# Fitting a nanobody to the surface of Cas2

This site on the CRISPR-associated endoribonuclease Cas2 from Alphaproteobacteria mixes leucines and aromatic rings with charged side chains. A binder has to cover the greasy parts while leaving polar groups either a partner or access to water.

Target sequence: MAYFVVSYDLQDEKDYPELWEEMDRLKAVKCLLSMYLVELNSTAKDVREHLSSYIDQDDRLMVIEFSKKPSYQKALAGTNNWVNPRFN

Starting nanobody sequence: QVQLQESGGGLVQAGGSLRLSCAASGTTSGIIAMGWYRQAPGKEREFVATISISGFTYYADSVKGRFTISRDNAKNTVYLQMNSLKPEDTAVYYCAVLIKRDRIRRYWGQGTQVTVSS

Predicted complex (target, then binder):
Amino acid sequence: MAYFVVSYDLQDEKDYPELWEEMDRLKAVKCLLSMYLVELNSTAKDVREHLSSYIDQDDRLMVIEFSKKPSYQKALAGTNNWVNPRFN
Amino acid sequence: QVQLQESGGGLVQAGGSLRLSCAASGTTSGIIAMGWYRQAPGKEREFVATISISGFTYYADSVKGRFTISRDNAKNTVYLQMNSLKPEDTAVYYCAVLIKRDRIRRYWGQGTQVTVSS
């Protein structure tokens, strides 16, 4: 199992309901307005390729694997509940 | 137009195994993922497992470690190996494919019954 940051720039006028449904299904947490944290048995490359199917070709996407506890302030609701059990 | 043909359901005793198959045919360009959902009587259809075209897999917590999804890319066929079956796994299992053209759409098979007796 590995941890990933997923960050994106999407078109404001477009709707991405399948992307949001997929993030929920993967049990990702939205920690900032354009950023998710997720735990998967995968690689950053495979996660990016998978998620790229849920956005348009002109959208921007970055996936970063991380292993150390993130530092954040005023993250969105649910972020503590995702982070704290995974990092003692 | 895409057509999904499921097979491999049946009756099995608790602790047993089954392997489901689902073949996609017709206009299969744009498939980005294939997977399995299930619906028990009186319950809502629930997610079981998916595999993306790149090989990324994801499982519902209730089946992790017991079920394995795999795909034969050459045949547009997805498999679900179900081991250590429990009576709670009794349901109609539906194959699903996600196809992206101008938008993402989900298509469903007809379903195959899996019954696990105690």

All structures and binding outcomes here are computed predictions, not measurements. Numbering is sequential along each chain, rather than by an antibody scheme. Every mutation is in the binder, and each variant is built on the running best, initially the starting nanobody.

## Leucine in place of Phe56, valine in place of Ile104

Q: Would this variant outcompete the running best for the target?

A: No, it is predicted to lose. Phe56 in CDR2 rests against target Leu26, Leu40, Ser42 and His50, and Ile104 in CDR3 against target Glu18 and Tyr54. Smaller side chains may cover less surface, but neither mutation is tested alone.

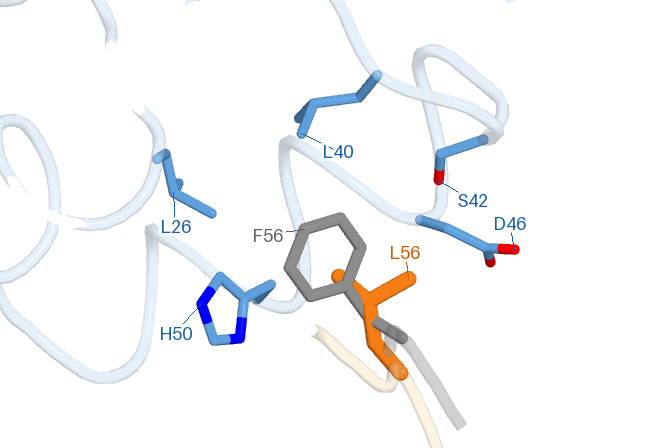
Leucine in place of Phe56, with the old side chain gray, the new one orange, and target Leu26, Leu40 and His50 blue. Dashes in these pictures mark polar contacts in a single prediction; the discussion ignores those that don't recur across predictions.

## Asparagine in place of Ile32, isoleucine in place of Thr50

Q: Do these mutations impair binding?

A: Yes, predicted binding is impaired. Ile32 in CDR1 touches target Ser53, while Thr50 in CDR2 hydrogen-bonds to target Arg25. Isoleucine lacks threonine's hydroxyl, and asparagine makes a greasy position polar; either could be responsible.

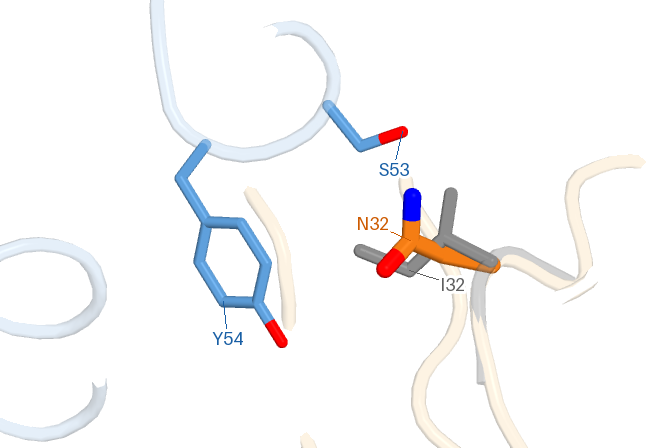
Asparagine in place of Ile32, overlaid on the earlier pose beside target Ser53 and Tyr54.

## Tyrosine in place of Leu98

Q: What does this mutation do to binding?

A: It greatly weakens modelled binding. Leu98 in CDR3 lies against target Tyr54. A larger, rigid ring may not fit there, though the variant has no reliable pose to confirm this.

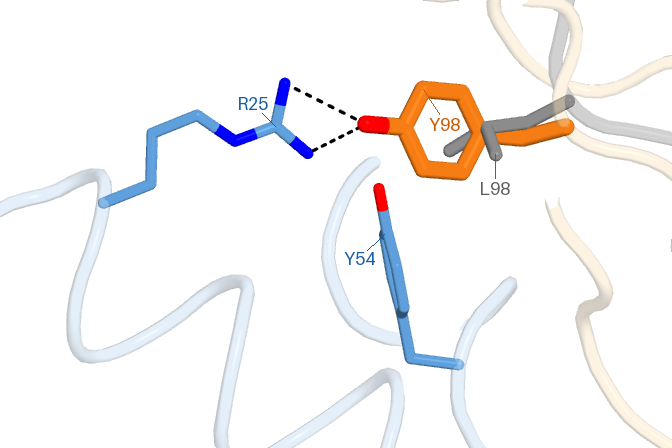
Tyrosine in place of Leu98, with target Arg25 and Tyr54.

## Tyrosine in place of Thr50, threonine in place of Phe56

Q: What is the expected effect of this pair?

A: It is expected to diminish binding sharply. Tyrosine may crowd target Arg25, while threonine probably cannot cover target Leu26, Leu40 and His50 as the phenyl ring does.

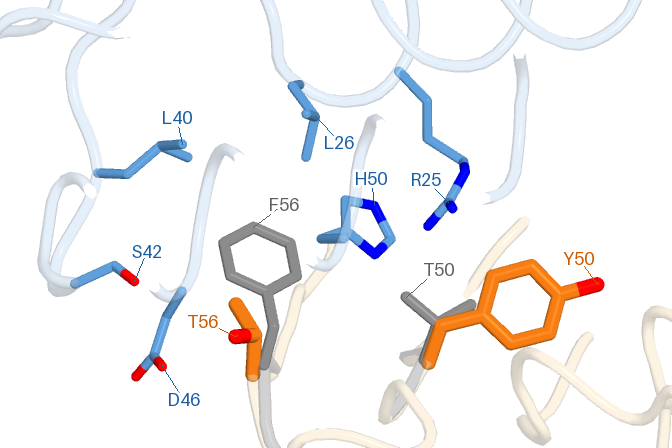
Tyrosine in place of Thr50 and threonine in place of Phe56, overlaid on the earlier pose near target Arg25, Leu26 and His50.

## Histidine in place of Ile104

Q: Would the His104 variant outcompete the running best?

A: Yes, by a wide predicted margin, and it becomes the running best. Unlike isoleucine, His104 keeps no steady hold on the target. Binder Ile32 takes up contact with target Glu18 and Tyr54, and binder Ser52 gains a hydrogen bond to target His50, while binder Phe56 leaves target Ser42. The benefit may therefore be indirect, through a resettled interface.

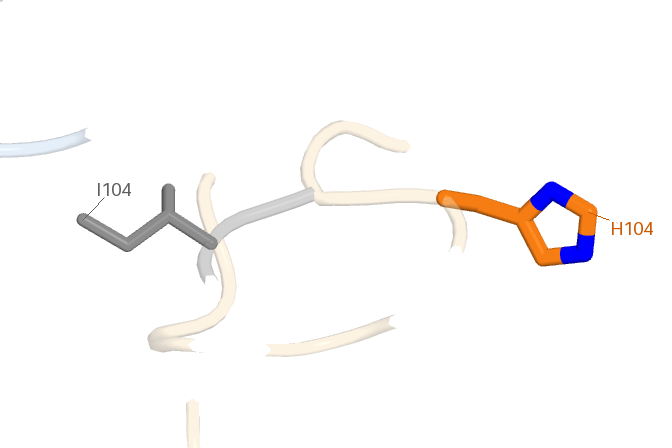
Histidine in place of Ile104, with the old binder overlaid on the new pose and no target residue near enough to draw.

## Proline in place of Tyr58, lysine in place of Arg101

Q: Does this pair impair binding?

A: Yes, severely, according to the prediction. Tyr58 in CDR2 covers target Arg25, Leu26 and Leu40. Arg101 in CDR3 forms a salt bridge with target Asp56 and hydrogen-bonds to the backbone of target Asp15. Proline removes the aromatic ring and may distort the backbone, while lysine keeps the charge but offers less hydrogen bonding.

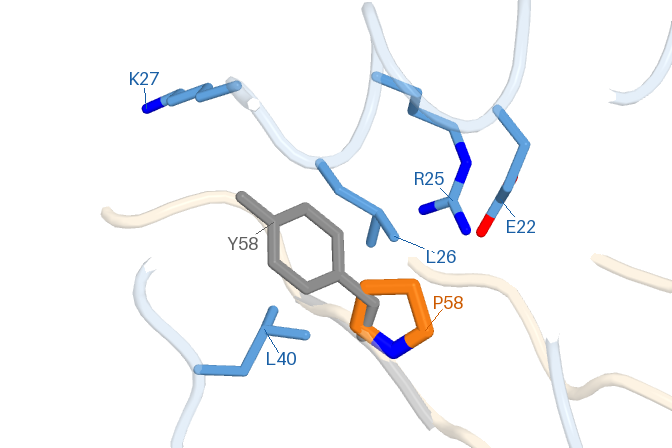
Proline in place of Tyr58, overlaid on the earlier pose near target Arg25, Leu26 and Leu40.

## Arginine in place of Lys100, glycine in place of Arg106

Q: What do these CDR3 mutations do to binding?

A: They strengthen predicted binding, and both are carried forward. Arg100 keeps lysine's salt bridge to target Asp56 and its packing against target Tyr54 and Ile55. A hydrogen bond shifts along the target backbone from Ser53 to Tyr54, and a salt bridge to target Glu18 appears.

Gly106 gives up a salt bridge to target Glu21, and binder Ile32 and Arg105 lose touch with target Glu18. Arginine's broad charged group at position 100 may outweigh these losses, but its contribution is not isolated.

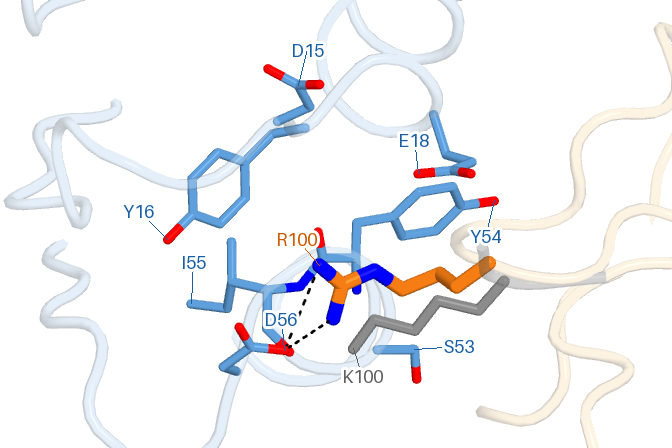
Arginine in place of Lys100, with target Glu18, Tyr54, Ile55 and Asp56.

## Valine in place of Ser54, lysine in place of Arg101

Q: What effect on binding is expected here?

A: A large decline is expected. In CDR2, Val54 touches target His50, whereas serine touches target Glu49. Lys101 retains the salt bridge to target Asp56 but loses the hydrogen bond to the backbone of target Asp15. Relief from the like charge of target Lys14 and a new contact between binder Arg105 and target Pro17 apparently do not compensate.

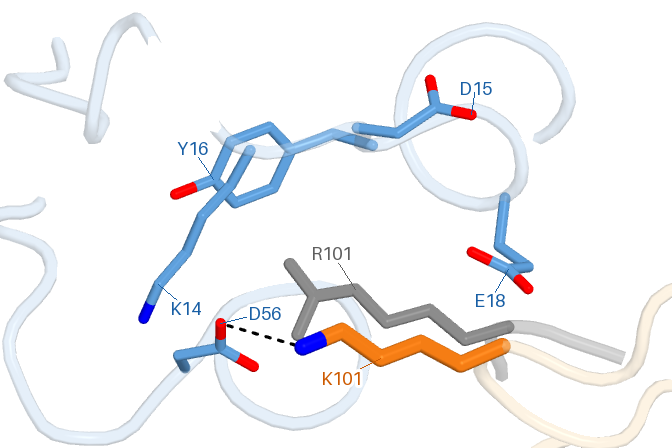
Lysine in place of Arg101, with target Lys14, Asp15, Glu18 and Asp56.

## Valine in place of Ile32

Q: Would the Val32 variant outcompete the running best?

A: No, it is predicted to lose badly. Ile32 nestles against target Ser53 and Tyr54. Valine is similarly greasy and branched but a carbon smaller, suggesting that reach matters here.

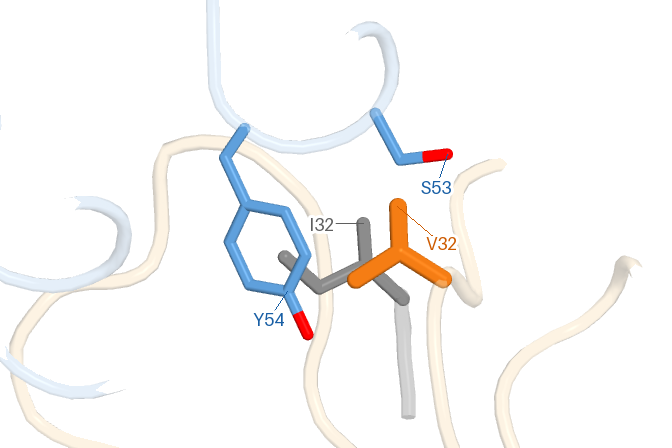
Valine in place of Ile32, with target Ser53 and Tyr54.

## Phenylalanine in place of Tyr58, aspartate in place of Arg101

Q: Is binding impaired in this variant?

A: Yes, modelled binding suffers greatly. Phenylalanine preserves the ring that meets target Leu26 and Leu40, dropping only the hydroxyl. Aspartate reverses the charge facing target Asp56, making it the likelier, though unproven, cause.

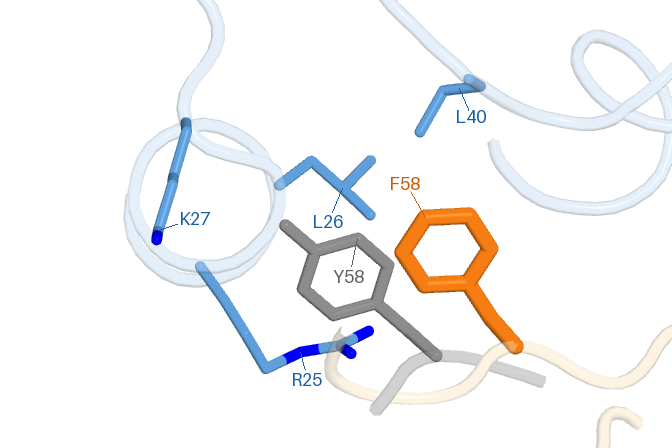
Phenylalanine in place of Tyr58, with target Arg25, Leu26 and Leu40.

## Aspartate in place of Thr50, tryptophan in place of Tyr58

Q: What does this pair do to binding?

A: It weakens predicted binding drastically. Both original residues lean on target Arg25. Aspartate could in principle pair with it, but burying a charge is costly, and tryptophan may be too bulky beside the target leucines. No dependable pose emerges to settle the matter.

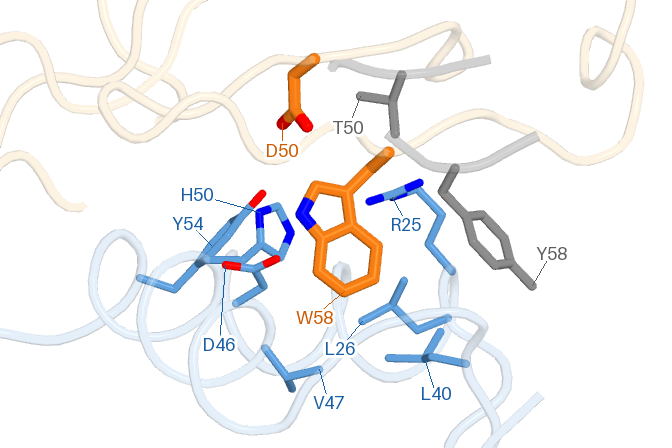
Aspartate in place of Thr50 and tryptophan in place of Tyr58, with target Arg25, Leu26 and Leu40.

## Glycine in place of Ser52, threonine in place of Ser54

Q: What is the expected effect of these CDR2 mutations?

A: They are expected to enhance binding, and both join the running best. Thr54 keeps serine's contact with target Glu49. Gly52 loses the hydrogen bond to target His50 and now only grazes it, while binder Arg100 loses its salt bridge to target Glu18. These contacts do not explain the gain.

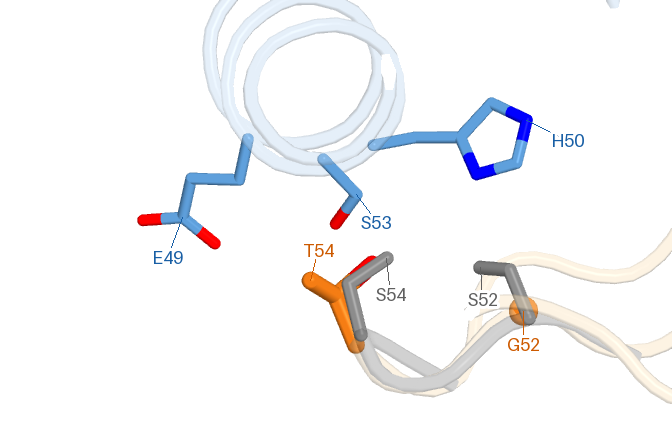
Glycine in place of Ser52 and threonine in place of Ser54, with target Glu49, His50 and Ser53.

## Phenylalanine in place of Arg100, lysine in place of Arg101

Q: Would this variant outcompete the running best?

A: No, it is predicted to fall far behind. Both arginines form salt bridges with target Asp56 and hydrogen bonds to the target backbone. A phenyl ring can do neither, and lysine may be only a partial substitute.

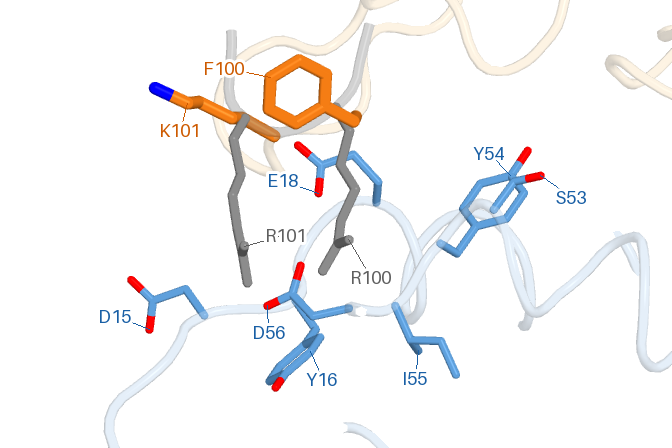
Phenylalanine in place of Arg100 and lysine in place of Arg101, overlaid on the earlier pose near target Asp15, Tyr54 and Asp56.

## Glutamine in place of Ile32, tyrosine in place of Phe56

Q: Do these mutations impair binding?

A: Yes, computed binding drops steeply. Both add polar groups to nonpolar side chains: an amide beside target Tyr54, and a hydroxyl near target Leu26 and Leu40. Either may lack room or a hydrogen-bond partner.

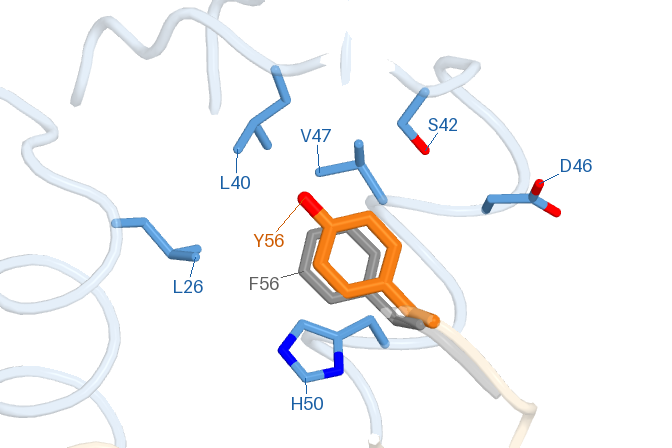
Tyrosine in place of Phe56, overlaid on the earlier pose near target Leu26, Leu40 and His50.

## Threonine in place of Phe56, histidine in place of Leu98

Q: What does this combination do to binding?

A: It leaves predicted binding much weaker. Threonine removes the ring covering the target leucines, while histidine puts a polar ring where Leu98 meets target Glu18 and Tyr54. Hydrophobic packing plausibly suffers at either position.

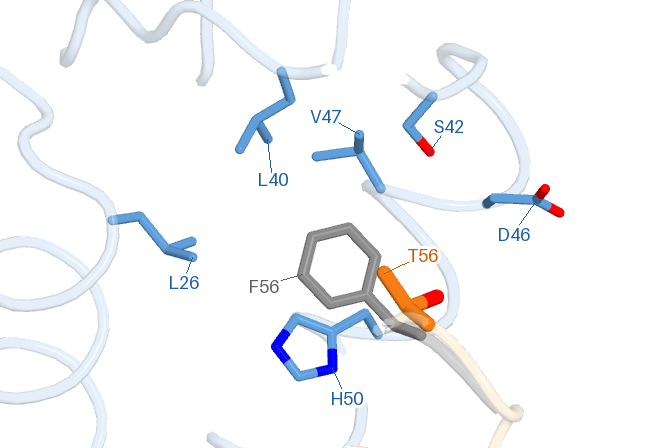
Threonine in place of Phe56, overlaid on the earlier pose near target Leu26, Leu40 and His50.

## Proline in place of Tyr58, threonine in place of Arg100

Q: What effect is this pair expected to have?

A: It is expected to diminish binding greatly. Proline lacks the flat face that tyrosine presents to target Leu26 and Leu40. Threonine, short and neutral, cannot reproduce the salt bridge to target Asp56. Either loss could account for the decline.

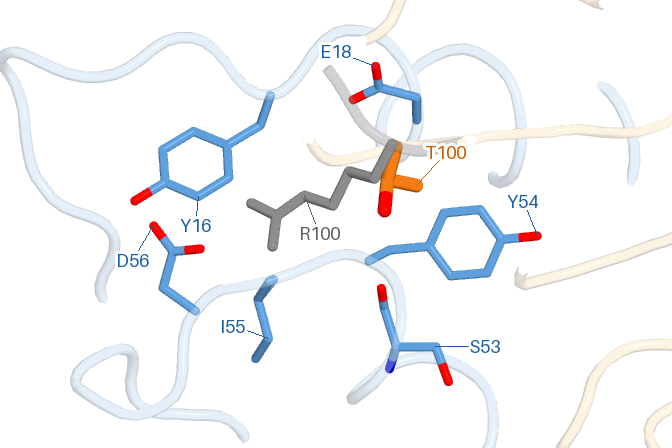
Threonine in place of Arg100, overlaid on the earlier pose near target Glu18, Tyr54 and Asp56.

## What this target wants from a binder

The best design overall carries Gly52, Thr54, Arg100, His104 and Gly106, and is predicted to bind far better than the start, with a confidently modelled interface.

Final sequence: QVQLQESGGGLVQAGGSLRLSCAASGTTSGIIAMGWYRQAPGKEREFVATIGITGFTYYADSVKGRFTISRDNAKNTVYLQMNSLKPEDTAVYYCAVLIRRDRHRGYWGQGTQVTVSS

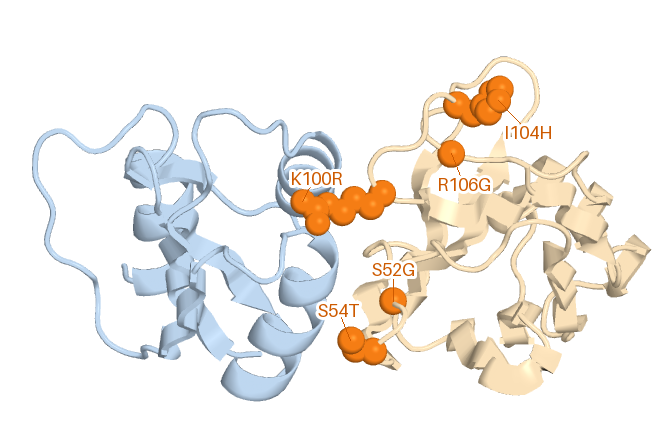
The final complex, with the target pale blue, the binder pale orange and side chains that differ from the start as orange spheres.

The predictions favor aromatic rings over target Leu26 and Leu40, supplied by binder Phe56 and Tyr58, and aliphatic side chains against target Tyr54, supplied by binder Ile32 and Leu98. They favor arginines at binder positions 100 and 101, which engage both target Asp56 and the target backbone. Binder Thr50 offers a small hydrogen-bonding partner to target Arg25. In the framework, Phe47 also meets target Arg25 and Asp61 pairs with target Lys27, though neither is varied.

Histidine is favored at binder position 104 despite making no lasting contact. Gly52 with Thr54, and Arg100 with Gly106, are supported only as pairs.

The clearest things to avoid are shortening binder Ile32 to valine and enlarging binder Leu98 to tyrosine. Paired mutations also argue, less directly, against replacing the binder's Thr50, Phe56, Tyr58 or interface arginines, even with close chemical relatives.